# Nanobody variants against a Terrabacteria transcriptional regulator

An exposed phenylalanine on a helix marks the site studied here on a transcriptional regulator from the Terrabacteria group. Aspartates and an arginine share its helix, and loops containing proline, alanine and histidine lie nearby.

Target sequence: MRMAQTRTRELGPAARPVAVAEDLDDASAPKASGRVELPRHIRWSGPPLTYDLSDRADRARVYEQVLREGTEDDVRFYVDADQLRELWDELVLPPAVRRAWADWLGRHRREM

Starting nanobody (VHH) sequence: EVQLVESGGGLVQAGGSLRLSCVASGISLKTALVAWYRQPPGNERDWVATIHYSGTLYADSVKGRFTVSRDNAKNTLYLQMNSLEPEDTATYYCWDFGKPIWGQGTLVTVSS

Predicted structure:
């Protein structure tokens, strides 16, 4: 017999559903590039850091934080869908976030 | 419930300036991801600029000539257009990515 799972806080410390921007694959507007500083609600602890989105490691850290903590609009502002596909296997994400975006990626495949 | 109403369009000579307004209700422009688009006669909508609390992005064709700003007290977004050229002739729209409903727009005509 399995114990009933105790109701806990929703989806990580922010108590928010995973924000999946379903329209992310639409190429209607450019994304943030170059040097950025993440907003406090995304990077809410520690001193501010500047990331260089042209650097692969920095881009991965930005994407991890935005996908975990950001709103749909934060995702639309920062995350490029093709770059997300390229980085996907390197990203360290909470299980619920990883499941939601893996589902999105499966539905929005780019085959060549 | 989100409404974005564009105004301030008109006829202007090449080299002139014009300021468009976008009055918002149902959202706070302080946190919203909002963009200006334009639709030249007989053409598809083109992205012009994006404003977000994390930064502002501009299309290369308008960079240095157009400036997006907001007045949070009036919940109003502005597009200041300087050094206008005939190819800037279009219906201009403001767009909230969270509630993607197009309004009526405001027509800008630049005469040579």
């Amino acid at each position: 017999m399995r114990m009933a799972q105790t109701r806990t806080r929703e989806l990580g410390p922010a108590a928010r559903p995973v924000a999946v921007a379903e329209d992310l694959d639409d190429a209607s507007a450019p994304k943030a590039s170059g040097r950025v500083e993440l907003p406090r609600h995304i990077r809410w602890s520690g001193p501010p850091l500047t990331y260089d989105l042209s650097d692969r490691a920095d881009r991965a850290r930005v994407y991890e934080q935005v996908l975990r903590e950001g709103t749909e609009d934060d995702v639309r502002f920062y995350v490029d869908a093709d770059q997300l596909r390229e980085l996907w296997d390197e990203l360290v994400l909470p299980p619920a976030v990883r499941r939601a975006w893996a589902d999105w990626l499966g539905r929005h495949r780019r085959e060549m | 419930e989100v409404q974005l109403v564009e105004s301030g369009g008109g006829l202007v000579q090449a080299g002139g300036s014009l300021r468009l307004s976008c009055v918002a209700s149902g959202i706070s422009l302080k946190t919203a991801l909002v963009a200006w688009y334009r639709q030249p006669p007989g053409n598809e909508r083109d992205w012009v600029a994006t404003i977000h609390y994390s930064g502002t992005l501009y299309a290369d064709s308008v960079k240095g000539r157009f400036t997006v700003s907001r007045d949070n007290a009036k919940n109003t977004l502005y597009l200041q257009m300087n050094s206008l050229e005939p190819e800037d002739t279009a219906t201009y729209y403001c767009w909230d990515f969270g509630k993607p409903i197009w309004g009526q727009g405001t027509l800008v005509t630049v005469s040579s």

All structures, and every gain, loss or neutral result, are computed rather than measured. Numbering runs sequentially along each chain and follows no antibody scheme.

In the starting design, the phenylalanine, target F77, is surrounded by binder L33 from CDR1 and T50, H52, S54 and L57 from CDR2. Binder framework residue W47 rests against target A29 and P30. Each step alters the running best, initially this design.

## 1. L57N + G98D

L57N + G98D gives a large predicted loss. In the running best, binder L57 lies against target K31, A32 and F77, while G98 in CDR3 grazes target D73 and R76. The variant cannot be placed reliably. Lost hydrophobic contact or a new acid near D73 could be responsible.

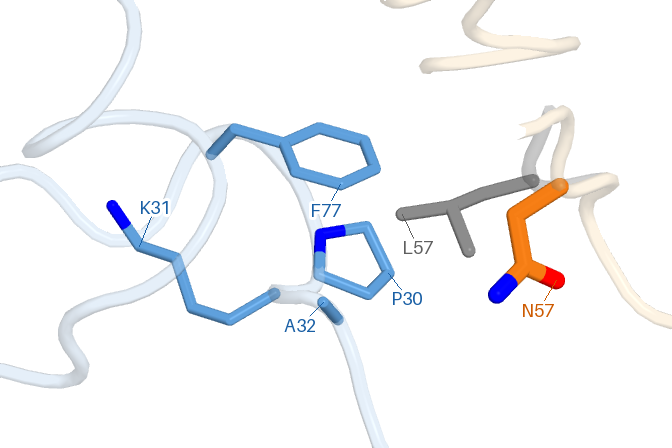
L57N overlaid on the earlier pose near target P30, K31, A32 and F77, with the old side chain gray, the new one orange and target residues blue. Only one of the repeated predictions is pictured each time, with dashes for its possible hydrogen bonds; only those that persist from model to model count as bonds in the text.

## 2. L57I + F97A

L57I + F97A is predicted to diminish binding sharply, and no dependable complex emerges. Isoleucine stays hydrophobic but branches closer to the backbone, while alanine removes the CDR3 ring that lies against target R76. The two effects cannot be separated.

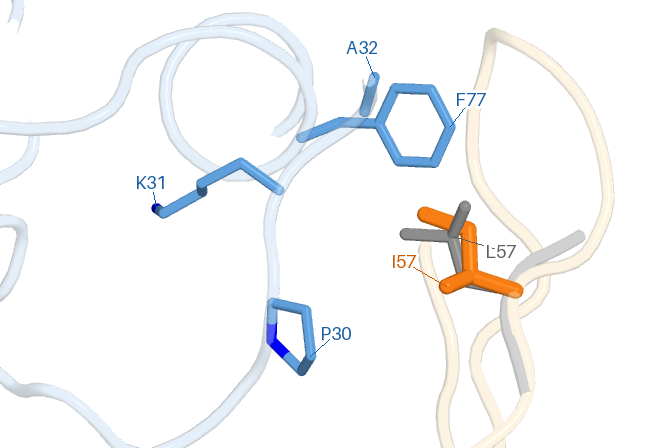
L57I overlaid on the earlier pose, with target P30, K31, A32 and F77.

## 3. T50G + G55D

For T50G + G55D, the predicted loss is large. Binder T50 contacts target F77, and G55 just reaches it. The new arrangement is uncertain, but removing a side chain and adding a charge may both leave the ring in poorer surroundings.

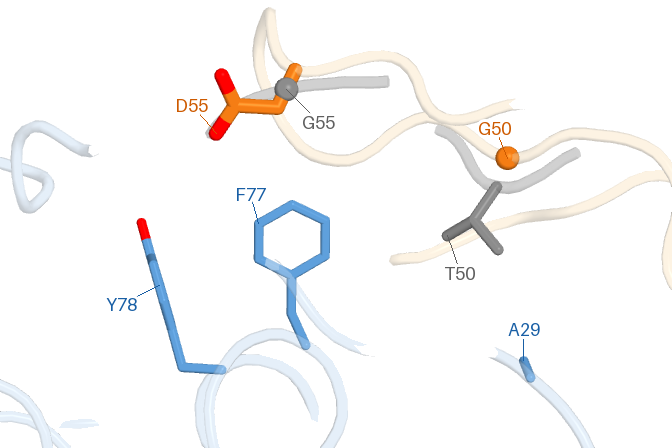
T50G and G55D superimposed on the earlier pose, with target A29, F77 and Y78.

## 4. L57Q

L57Q alone brings a large predicted loss, with no settled binding mode. Glutamine is roughly leucine's size but ends in a polar amide. This suggests that the patch formed by target K31, A32 and F77 prefers a nonpolar partner.

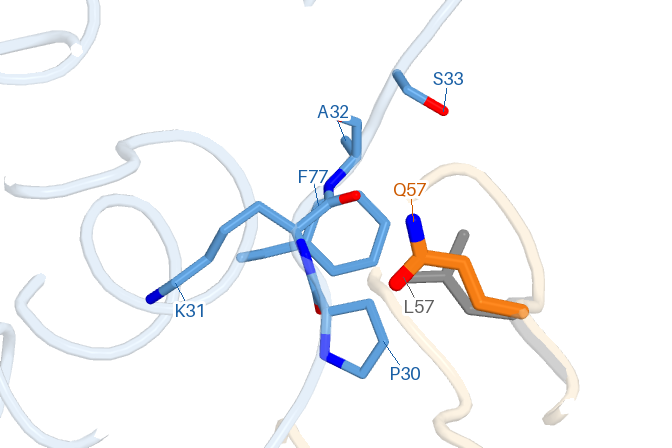
L57Q on the earlier pose, beside target P30 to S33 and F77.

## 5. L33K + H52L

L33K + H52L is predicted to diminish binding greatly. Binder L33 normally meets target D73, R76 and F77, and binder H52 meets D74 and F77. The variant's contacts are unresolved. Lysine may be unwelcome near R76, and leucine offers D74 no polar partner.

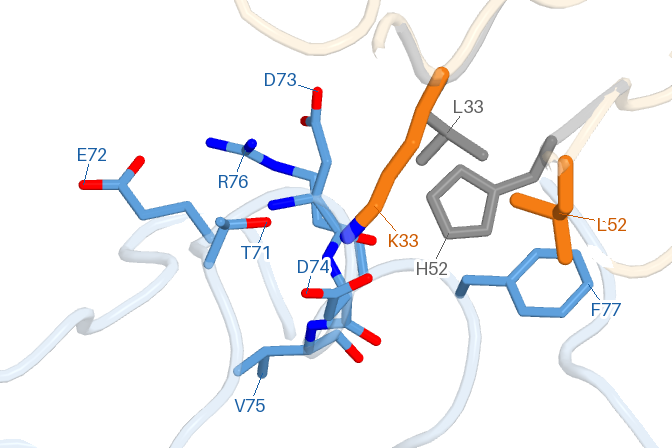
L33K and H52L on the earlier pose, along target T71 to F77.

## 6. S54F

A large predicted loss follows S54F. The binder's serine sits against target F77 and Y78 and hydrogen-bonds to Y78. Phenylalanine plausibly needs more room than this spot offers, although no trustworthy structure is available to confirm crowding.

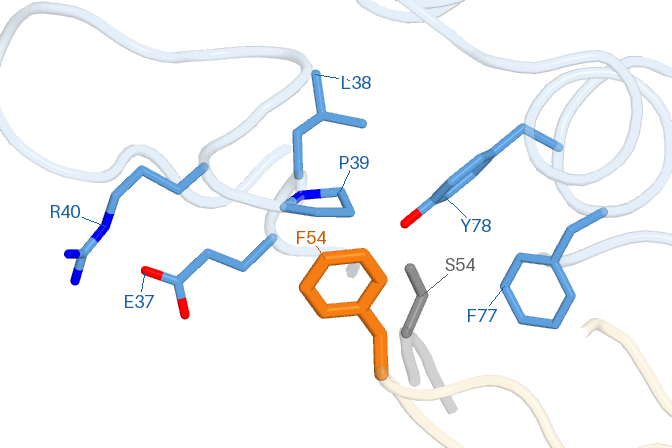
S54F overlaid on the earlier pose, among target E37 to R40, F77 and Y78.

## 7. Y53E + G98V

Y53E + G98V produces a large predicted loss and an uncertain placement. Binder Y53 in CDR2 contacts target P39 and H41 and hydrogen-bonds to H41 and D74. Glutamate might repel D74, or valine might crowd the target helix where glycine fits.

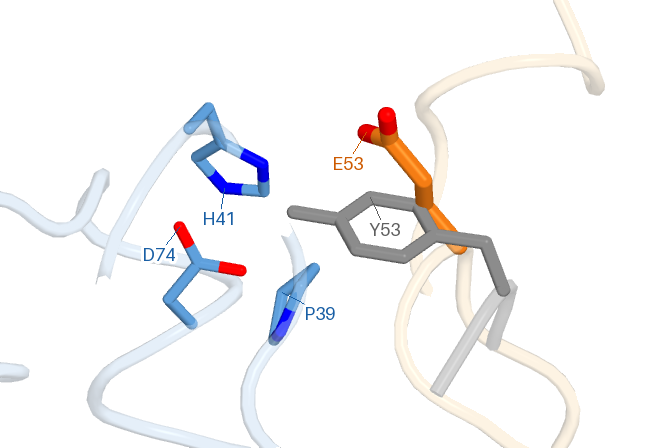
Y53E with target P39, H41 and D74.

## 8. Y53M

Y53M leaves predicted binding about unchanged and is not carried forward. Methionine keeps the contact with target H41 but gives up P39 and the hydrogen bonds. Tyrosine's hydroxyl therefore appears dispensable here.

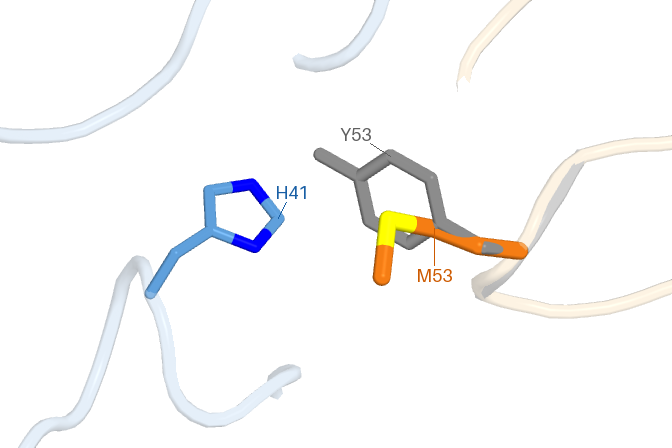
Y53M beside target H41, with the earlier binder overlaid on the new pose.

## 9. H52Y + S54G

H52Y + S54G is predicted to diminish binding severely. Tyrosine enlarges the ring next to target D74 and F77, and glycine removes the serine side chain beside target Y78. Crowding at binder position 52 is one possibility, but the complex is poorly defined and neither substitution is isolated.

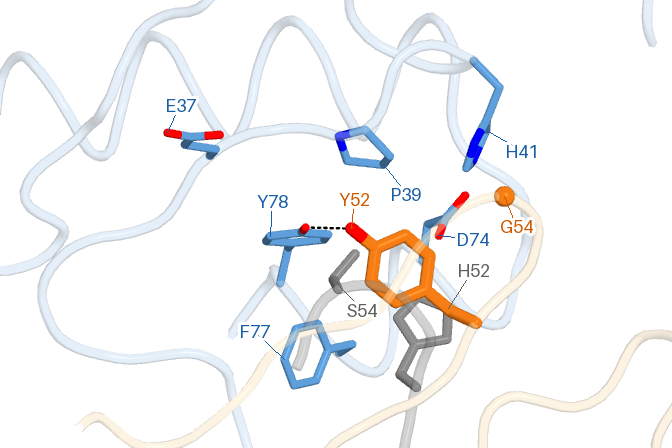
H52Y and S54G with target E37, P39, H41, D74, F77 and Y78.

## 10. L57A

L57A results in a large predicted loss, with no convincing placement. Alanine is nonpolar but probably too short to span target K31, A32 and F77. Together with L57Q, this implies that the position needs both reach and hydrophobicity.

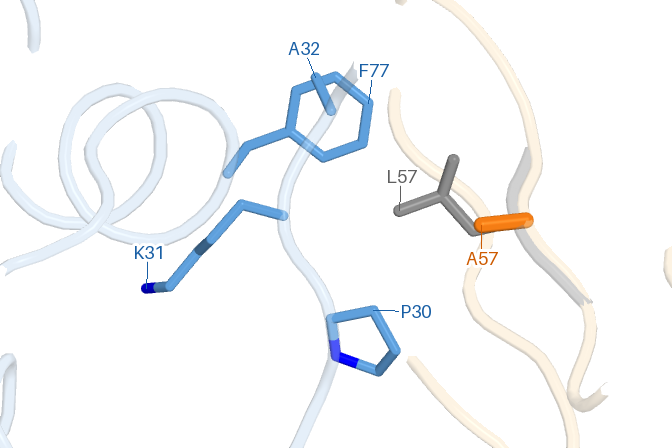
L57A superimposed on the earlier pose, with target P30, K31, A32 and F77.

## 11. L33Y

With L33Y, the predicted loss is large. The binder's leucine fits against target D73, R76 and F77, whereas tyrosine's contacts cannot be established. A broad, rigid ring may suit this helical face less well than a compact aliphatic group.

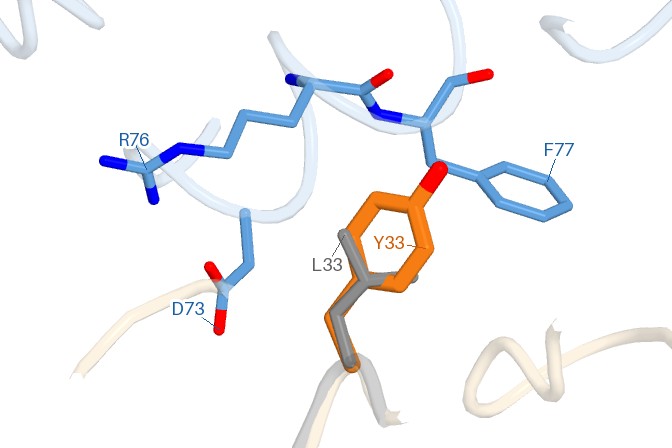
L33Y on the earlier pose, facing target D73, R76 and F77.

## 12. P100K

P100K is predicted to boost binding and becomes the running best. Binder P100 in CDR3 has no persistent contact, whereas lysine reaches target D23 in a loop. A long, positive side chain plausibly extends the interface by complementing this acid.

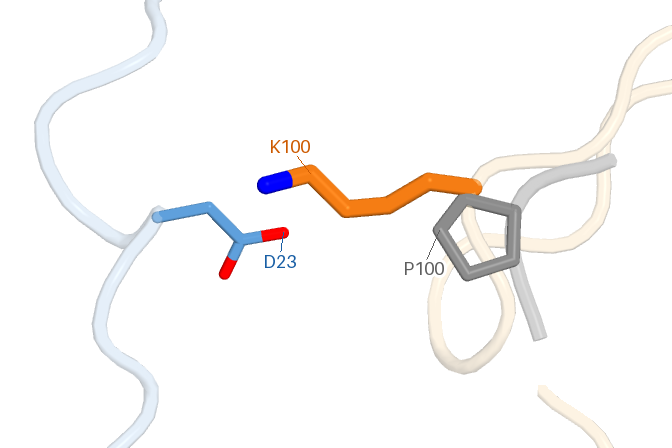
P100K with target D23.

## 13. S54R + L57V

S54R + L57V, added to the P100K design, gives a large predicted loss. Arginine trades serine's contacts with target F77 and Y78 for contact with P39 and a salt bridge to E37. Valine still touches target F77 but not K31 or A32. Binder H52 gains a hydrogen bond to target D74, while binder Y53 leaves target H41. The new polar interactions apparently do not repay the lost packing.

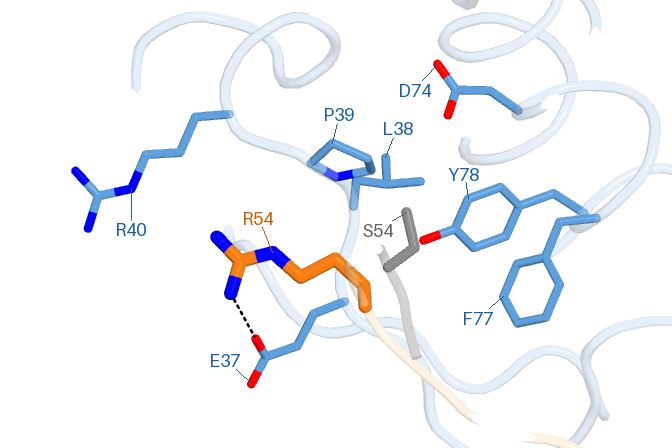
S54R among target E37 to R40, D74, F77 and Y78.

## 14. K100T

K100T is predicted to diminish binding, so lysine stays. Threonine loses the contact with target D23, and binder D96 now sits near the similarly charged target D73. This suggests that step 12 reflects what lysine adds, beyond the removal of proline.

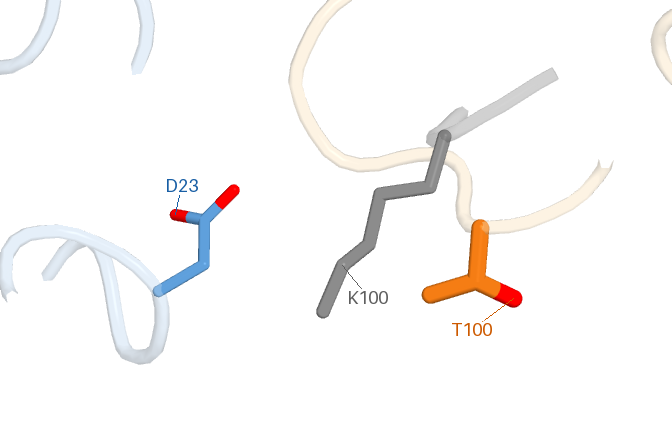
K100T with target D23.

## 15. S54G + K99N

S54G + K99N yields a predicted gain, and both substitutions join the running best. Where serine rests against target F77 and Y78, glycine only brushes them, along with E37 and P39. Binder H52 gains contact with Y78 and a hydrogen bond to target D74, although binder D96 approaches target D73. CDR3 position 99 makes no lasting contact before or after. Glycine may let CDR2 settle, but neither substitution can be credited alone. The result also points toward H52Y as the likelier problem in step 9.

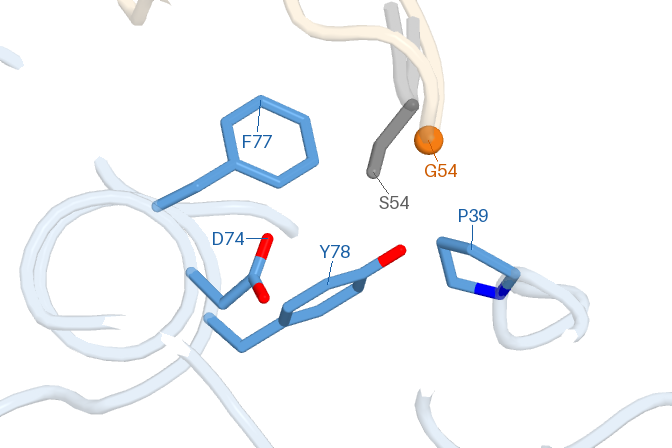
S54G with target P39, D74, F77 and Y78.

## 16. G55A

G55A is predicted to boost binding and is kept. Alanine turns glycine's glancing approach to target F77 into a firm contact, and binder H52 exchanges target Y78 for D73. The added methyl group probably fills a small gap beside the ring.

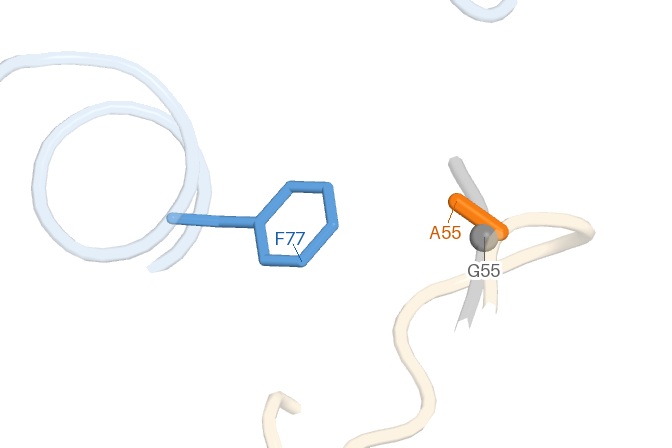
G55A with target F77.

## The resulting design

The best design overall carries S54G + G55A + K99N + P100K and shows a large predicted gain over the start.

Final sequence: EVQLVESGGGLVQAGGSLRLSCVASGISLKTALVAWYRQPPGNERDWVATIHYGATLYADSVKGRFTVSRDNAKNTLYLQMNSLEPEDTATYYCWDFGNKIWGQGTLVTVSS

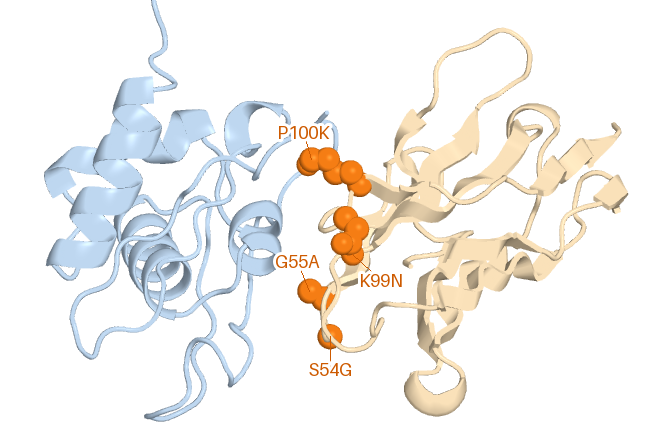
The whole final complex, with the target pale blue, the binder pale orange and side chains that differ from the start as orange spheres.

## What the predictions favor

The final interface is modelled with confidence and centers on target F77, enclosed by binder L33, T50, H52, A55 and L57. The predictions favor leucine at 33 and 57, a small nonpolar side chain at 55 and little bulk at 54. Histidine at 52 both touches the ring and hydrogen-bonds to target D74, while binder L33 and G98 form backbone hydrogen bonds to target D73.

Around this core, binder W47 covers target A29 and P30, and binder F97 now also meets A29. Either tyrosine or methionine serves at 53, against target H41. Position 100 favors lysine, which forms a salt bridge with target D23 in the final model. Like charges remain close, with binder K100 near target R76 and binder D96 near target D73.

The clearest things to avoid are a polar or short side chain at 57 and a bulky aromatic at 33 or 54. Substitutions at 50, 52, 97 and 98 appear only in pairs with large predicted losses, so keeping those residues is prudent, though their individual importance is unresolved.